Student: The target is a bacterial protein with a winged helix-turn-helix domain. Its sequence is: MEKKNNDKEKLKALRQERAAYIENAREKIKTNNKLFKKIKAQIKDQAMTIPQIALEIKEPASKVLVYVSGLKKFGMAVEKEKDGDYYKYQLSSTD

The starting nanobody, numbered sequentially along its chain, is: DVQLQASGGGSVQAGGSLRLSCVASQNIVETMSMGWYRQVPGSQRERVALINEQGSVVAGSVEGRFTISRDNAKNSIYLQMNNLKPEDSAVYYCRANDKKKYWGQGTQVTVSS

The two are predicted to dock like this:
């Protein structure tokens, strides 16, 4: 009886920890999707450099670089001409 | 219904300087993303400089020659243009970006060699 009750309490604690972990992961995905949406909105109609995007959406340029590199890797953004030391990026056309 | 008034354009010889001003009709310069753009007939409007409360950036073609600044008390932004070149000749527009984009009427800059 005592041993069985201890096992039930351990299993309940593990389930609670897993539920918290899953909820935290879901919130990170939601936050990432919001940032991708902001970046896509900026480069949809005109190409922009990483510093220009970062300034418009008020995020660090290093963070924007990571997200834009992801968009490029999956074919969702393309490099355009250079502007000084920086490439411009624009959303890919799907015609 | 934000109104932007750009001024300070004119004619100057290459190597000269001009300072453009843009005054907003509402108290927005501190909180909005503001910028300068330029356009040559037959071409798309080109981004020249951007500024907000966190910093500023200029286009690579004008780096080291142009500086964007703001004066919140005067509700204005400025573009200081030094060492002007003939390729800088264009109509310059100021822009405010909030829920939508607001454009000023342009001011002509002409740089002769």
């Amino acid at each position: 009886m005592e041993k069985k009750n201890n096992d039930k309490e351990k299993l309940k604690a593990l389930r609670q920890e897993r539920a918290a972990y899953i909820e935290n992961a879901r919130e990170k995905i939601k936050t990432n999707n919001k940032l991708f949406k902001k970046i896509k909105a900026q480069i949809k109609d005109q190409a922009m450099t990483i510093p220009q995007i970062a300034l418009e959406i008020k995020e660090p340029a290093s963070k924007v670089l990571v997200y834009v590199s992801g968009l490029k890797k999956f074919g969702m953004a393309v490099e355009k001409e250079k502007d000084g030391d920086y490439y411009k990026y624009q959303l890919s056309s799907t015609d | 219904d934000v109104q932007l008034q750009a001024s300070g354009g004119g004619s100057v010889q290459a190597g000269g300087s001009l300072r453009l001003s843009c005054v907003a009709s509402q108290n927005i310069v501190e909180t909005m993303s503001m910028g300068w753009y330029r356009q040559v007939p037959g071409s798309q409007r080109e981004r020249v400089a951007l500024i907000n409360e966190q910093g500023s950036v200029v286009a690579g073609s004008v780096e080291g020659r142009f500086t964007i600044s703001r004066d919140n008390a005067k509700n204005s932004i400025y573009l200081q243009m030094n060492n002007l070149k003939p390729e800088d000749s264009a109509v310059y527009y100021c822009r405010a970006n909030d829920k939508k984009k607001y454009w000023g009427q342009g001011t002509q800059v002409t740089v002769s060699s």

Where does it sit?

Tutor: On a site formed by the target's helical P51, Q52, L55 and E56, loop residues Q46, A47, M48 and K58, and strand residue D83. All structures and binding outcomes here are computer predictions, not measurements.

Student: What does N97R do in the binder's CDR3?

Tutor: It is predicted to be beneficial, and this design becomes the current lead. N97 only grazes the target's E56, whereas the longer arginine hydrogen-bonds to the target's Q42. The added reach probably helps.

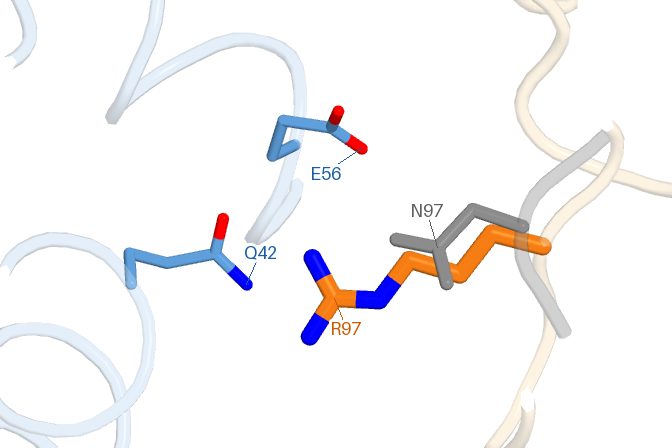
N97R near Q42 and E56, with the old side chain gray, the new one orange and target residues blue. The close-ups each come from a single predicted structure, whose polar contacts are dashed; some don't hold up in repeat predictions, and the text doesn't count them.

Student: What about adding S33V in CDR1, with Q54F and V58Y in CDR2?

Tutor: The prediction is beneficial, so all three are carried forward. Valine replaces serine's hydrogen bond to the target's E56 with packing. F54, like the glutamine before it, lies against the target's K58, whose long hydrocarbon stem can suit an aromatic ring. Binder position 58 makes no lasting contact either way. Elsewhere, the binder's T31 backbone gains a hydrogen bond to K58 and framework contacts rearrange. No single mutation can take the credit.

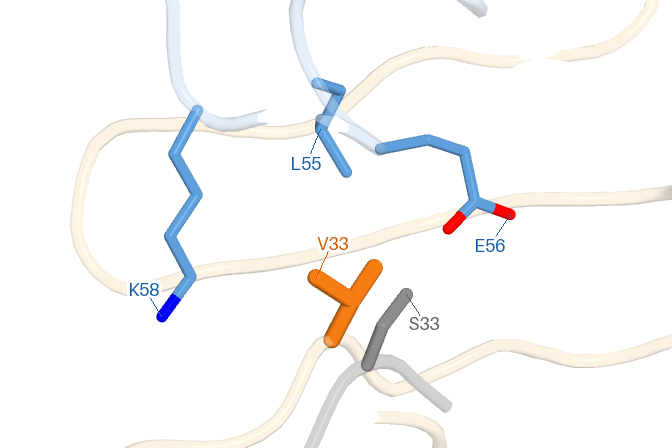
S33V beside the target's L55, E56 and K58.

Student: And T31V in CDR1?

Tutor: It is predicted to be neutral, and the current lead stands. Both residues hydrogen-bond to the target's K58 through their backbone, which probably explains why the hydroxyl is dispensable.

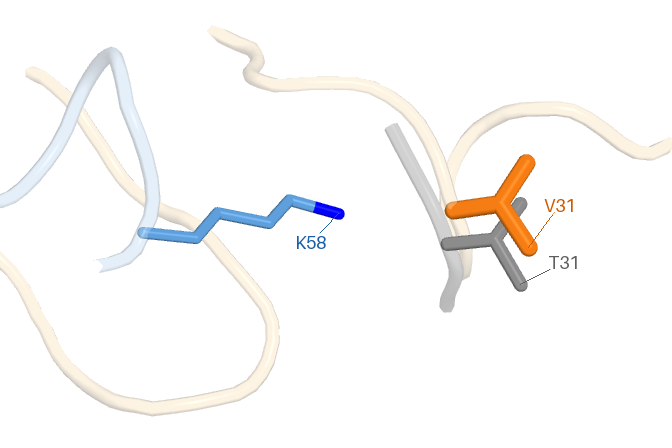
T31V beside the target's K58.

Student: How do I51Y, F54Y, V57K and R97L fare together?

Tutor: They are predicted to be strongly deleterious, with no reliable pose to inspect. In the current lead, V57 rests on the target's P51, Q52 and L55, while R97 now forms a salt bridge with E56 and hydrogen-bonds to its backbone. Putting charge on that largely nonpolar patch, or removing it beside E56, could be costly, though the two tyrosines may also contribute.

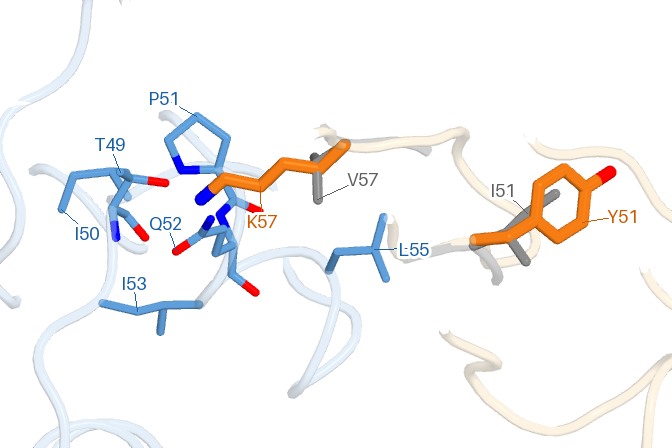
V57K and I51Y laid onto the earlier pose, near the target's P51, Q52 and L55.

Student: What happens with V33T alone?

Tutor: The predicted effect is deleterious, so valine stays. V33 packs against the target's E56, but threonine only brushes L55, E56 and K58. The binder's R97 also trades its E56 bonds for one to Q42. The shapes are similar, so valine's nonpolar surface seems to matter.

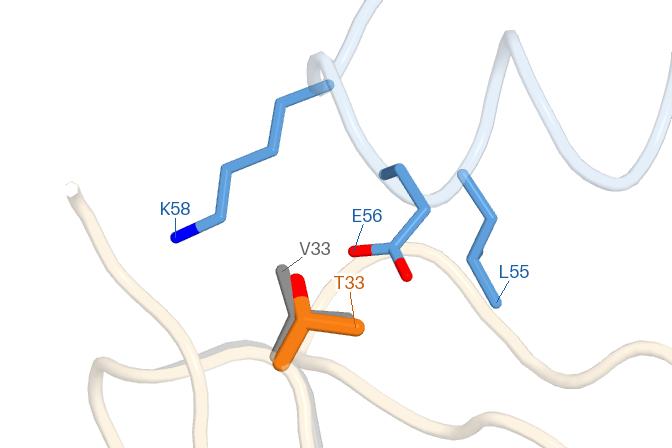
V33T near the target's L55, E56 and K58.

Student: What about E30P, M32A, L50M and K101E?

Tutor: This set is predicted to be beneficial and gives the new current lead. In CDR2, L50 covers the target's L55 and E56, and the flexible methionine reaches Q52 too. That wider coverage may help, but the other mutations, despite making no steady target contact, could act through loop shape or charge.

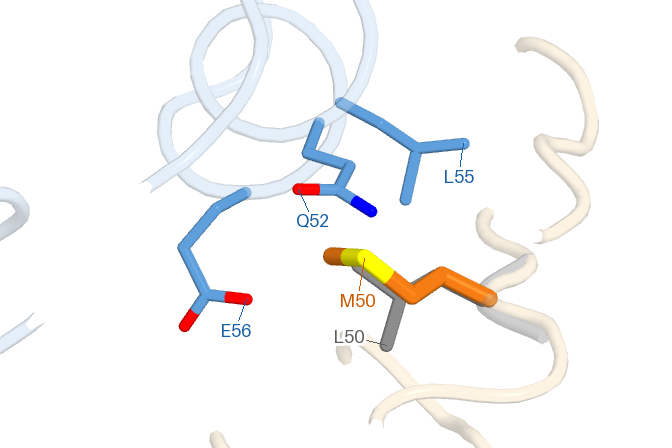
L50M against the target's Q52, L55 and E56.

Student: And F54Q, V57I and A59P in CDR2?

Tutor: A strongly deleterious effect is predicted, and none is kept. Glutamine scarcely meets the target's K58, where phenylalanine packs. I57 retains valine's partners, and position 59 still just skims the target's D83. The lost ring may contribute, as may proline's constraint on the backbone.

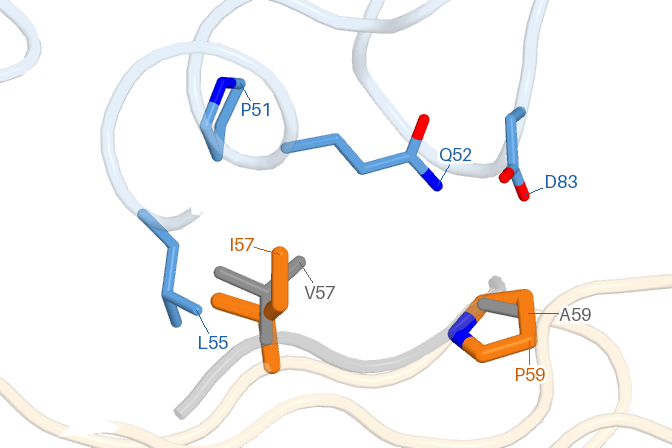
V57I and A59P near the target's P51, Q52, L55 and D83.

Student: How about E53L, F54M and S56Y?

Tutor: These are predicted to be strongly deleterious. Leucine gives up E53's salt bridge and packing with the target's K58. M54 still meets K58 and extends to the target's E59 and P60, while Y56, like serine, hardly reaches L55. The extra packing apparently cannot offset the losses.

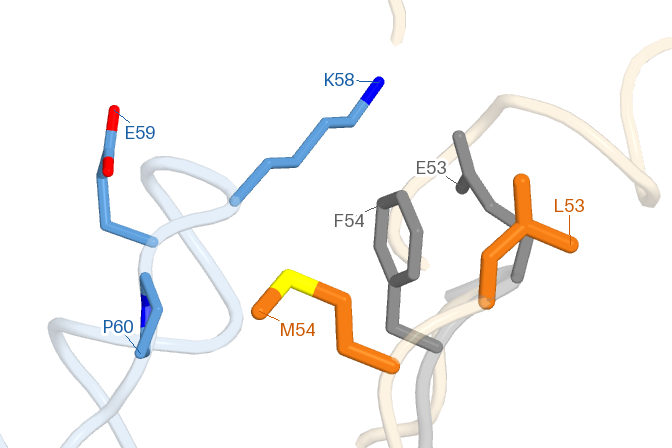
F54M and E53L near the target's K58, E59 and P60.

Student: What do I51V, E53S, G55S and S56K do?

Tutor: The design is predicted to be deleterious. S53 loses the target's K58, and the binder's unchanged F54 stops packing there too. The other mutated positions remain at the fringe of the target's L55. Again this suggests a role for the charge pair, without isolating it.

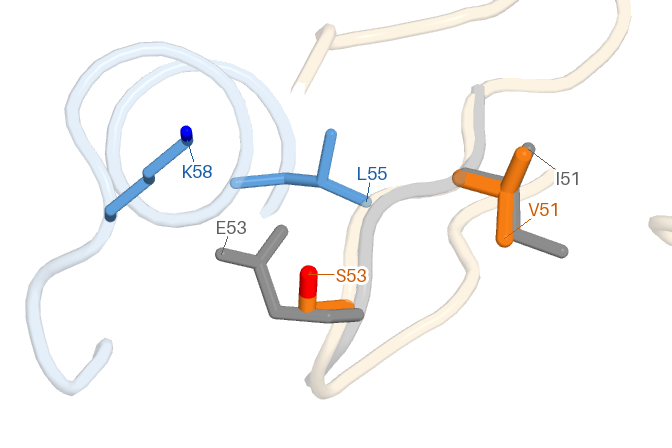
E53S and I51V near the target's L55 and K58.

Student: And F54V by itself?

Tutor: It is predicted to be deleterious, so F54 remains. The ring's packing against the target's K58 disappears, and valine finds no steady partner. It is probably too short, so being nonpolar is not enough.

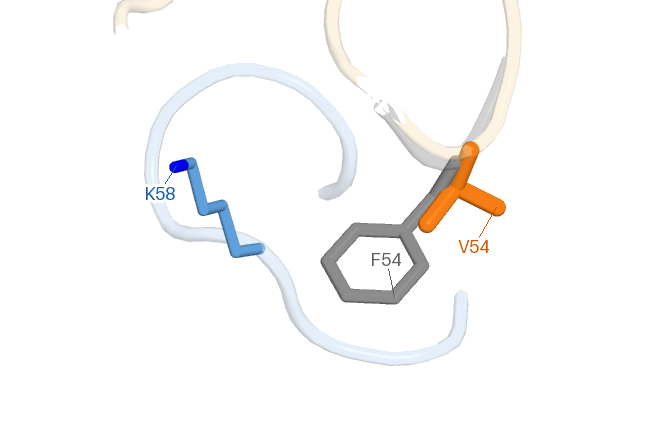
F54V beside the target's K58.

Student: What about V57H?

Tutor: Neutral is the prediction, leaving the current lead unchanged. Histidine keeps valine's contact with the target's P51 and exchanges Q52 and L55 for Y86. The new contact may balance those lost.

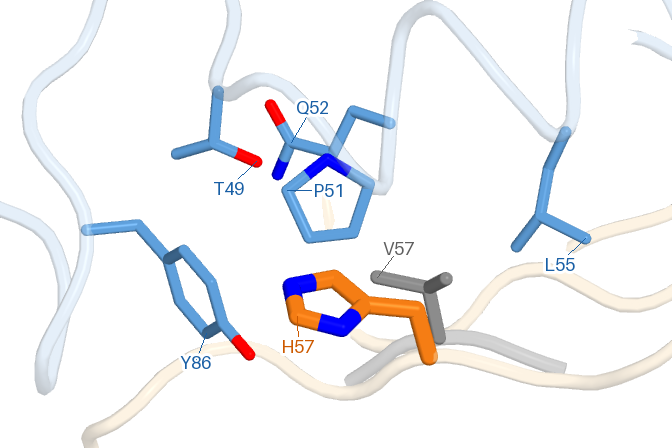
V57H among the target's P51, Q52, L55 and Y86.

Student: How do M50L, N52S and S56T fare?

Tutor: Together they are predicted to be strongly deleterious. N52 packs on the target's L55 and hydrogen-bonds to its backbone, while the shorter serine barely reaches it. L50 drops the target's Q52, and T56 stays peripheral. Both losses plausibly loosen the hold on the helix.

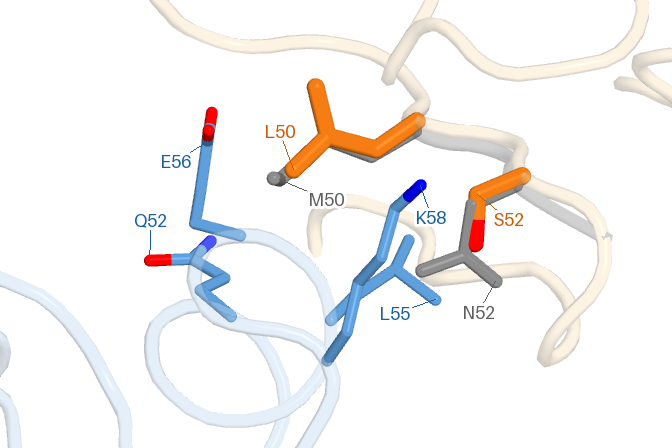
M50L and N52S near the target's Q52, L55 and E56.

Student: What about I51M, R95F and R97Q?

Tutor: The prediction is strongly deleterious, and no dependable pose emerges. Both CDR3 arginines form salt bridges with the target's E56 in the current lead, which uncharged replacements cannot do. That is a likely cause, although I51M, at the edge of the target's L55, cannot be excluded.

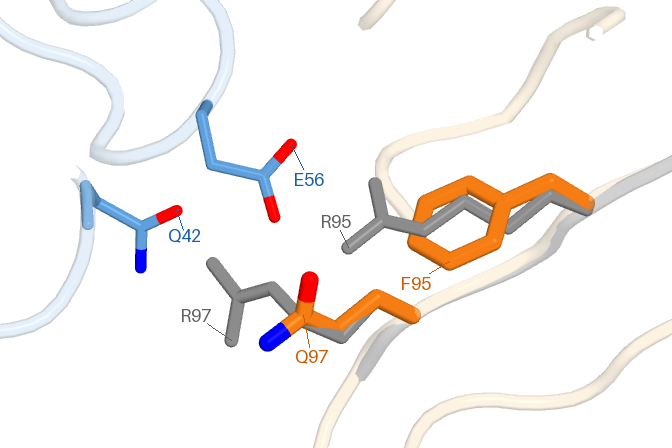
R97Q and R95F laid onto the earlier pose, near the target's Q42 and E56.

Student: And V33P, I51T, V57L and A59T?

Tutor: This combination is predicted to be strongly deleterious. P33 and L57 keep their predecessors' partners, position 51 stays marginal, and T59 even gains a hydrogen bond to the target's D83. However, the target's E56 loses its packing with M50 and its salt bridge with R97. The mutations may be disturbing their neighbours.

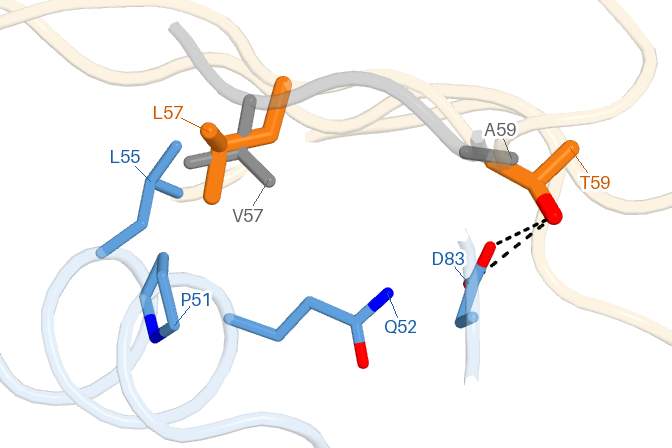
V57L and A59T near the target's P51, Q52, L55 and D83.

Student: What if M50L, N52S and S56T come with Y58L?

Tutor: That too is predicted to be strongly deleterious. Here L50 keeps the target's Q52 and L55 but loses E56. Binder positions 56 and 58 still offer little or no contact. The loss common to both designs is N52's hold on the target's L55, which suggests that it matters.

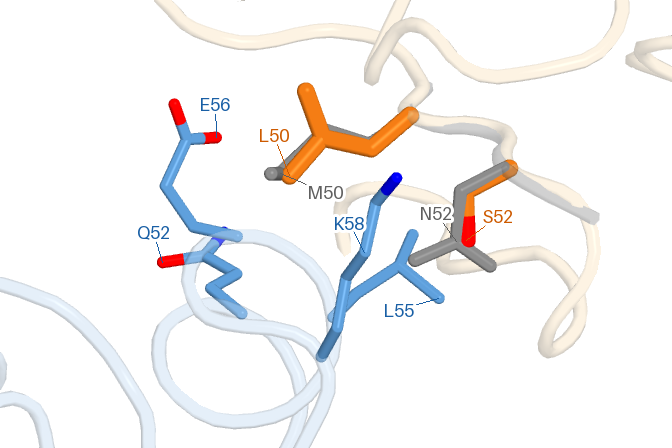
M50L and N52S beside the target's Q52, L55 and E56.

Student: And S56H?

Tutor: Its predicted effect is neutral, so serine stays. Either residue only grazes the target's L55, which probably leaves little to gain or lose.

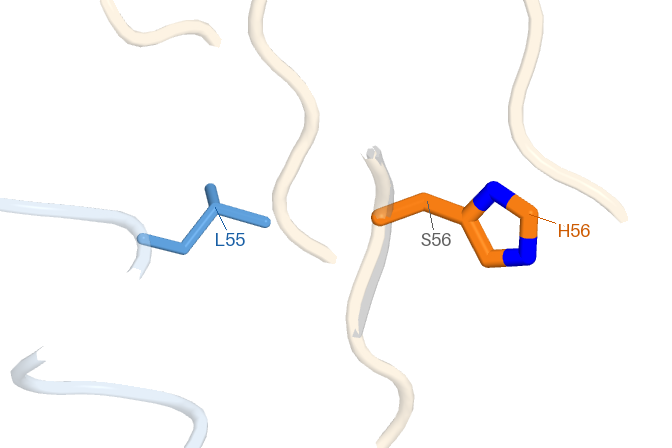
S56H near the target's L55.

Student: Which design is best overall?

Tutor: The current lead, carrying E30P, M32A, S33V, L50M, Q54F, V58Y, N97R and K101E. It has a confidently modelled interface and is predicted to bind far better than the start. Its sequence is: DVQLQASGGGSVQAGGSLRLSCVASQNIVPTAVMGWYRQVPGSQRERVAMINEFGSVYAGSVEGRFTISRDNAKNSIYLQMNNLKPEDSAVYYCRARDKKEYWGQGTQVTVSS

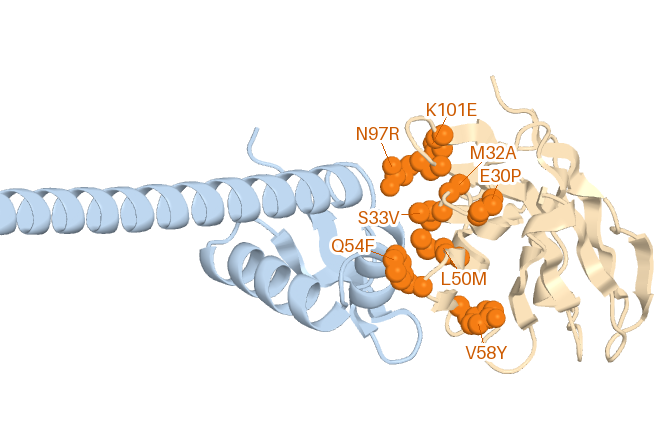
The final complex, with the target pale blue, the binder pale orange and mutated side chains as orange spheres.

Student: So what does this target want from a binder?

Tutor: The predictions favor surrounding the target's E56 with arginines at 95 and 97 and nonpolar valine at 33. For the target's K58, they favor acidic E53 and aromatic F54. Along the helix, M50 and V57 provide packing and N52 bonds to the backbone of L55, while framework R47 holds the target's Q46 to M48 loop and G60's backbone meets D83.

Valine at 31 and histidine at 56 or 57 appear tolerated. The predictions argue against threonine at 33 and valine at 54 and, less conclusively because those mutations come in groups, against shortening N52 or removing the charges at 53, 95 and 97.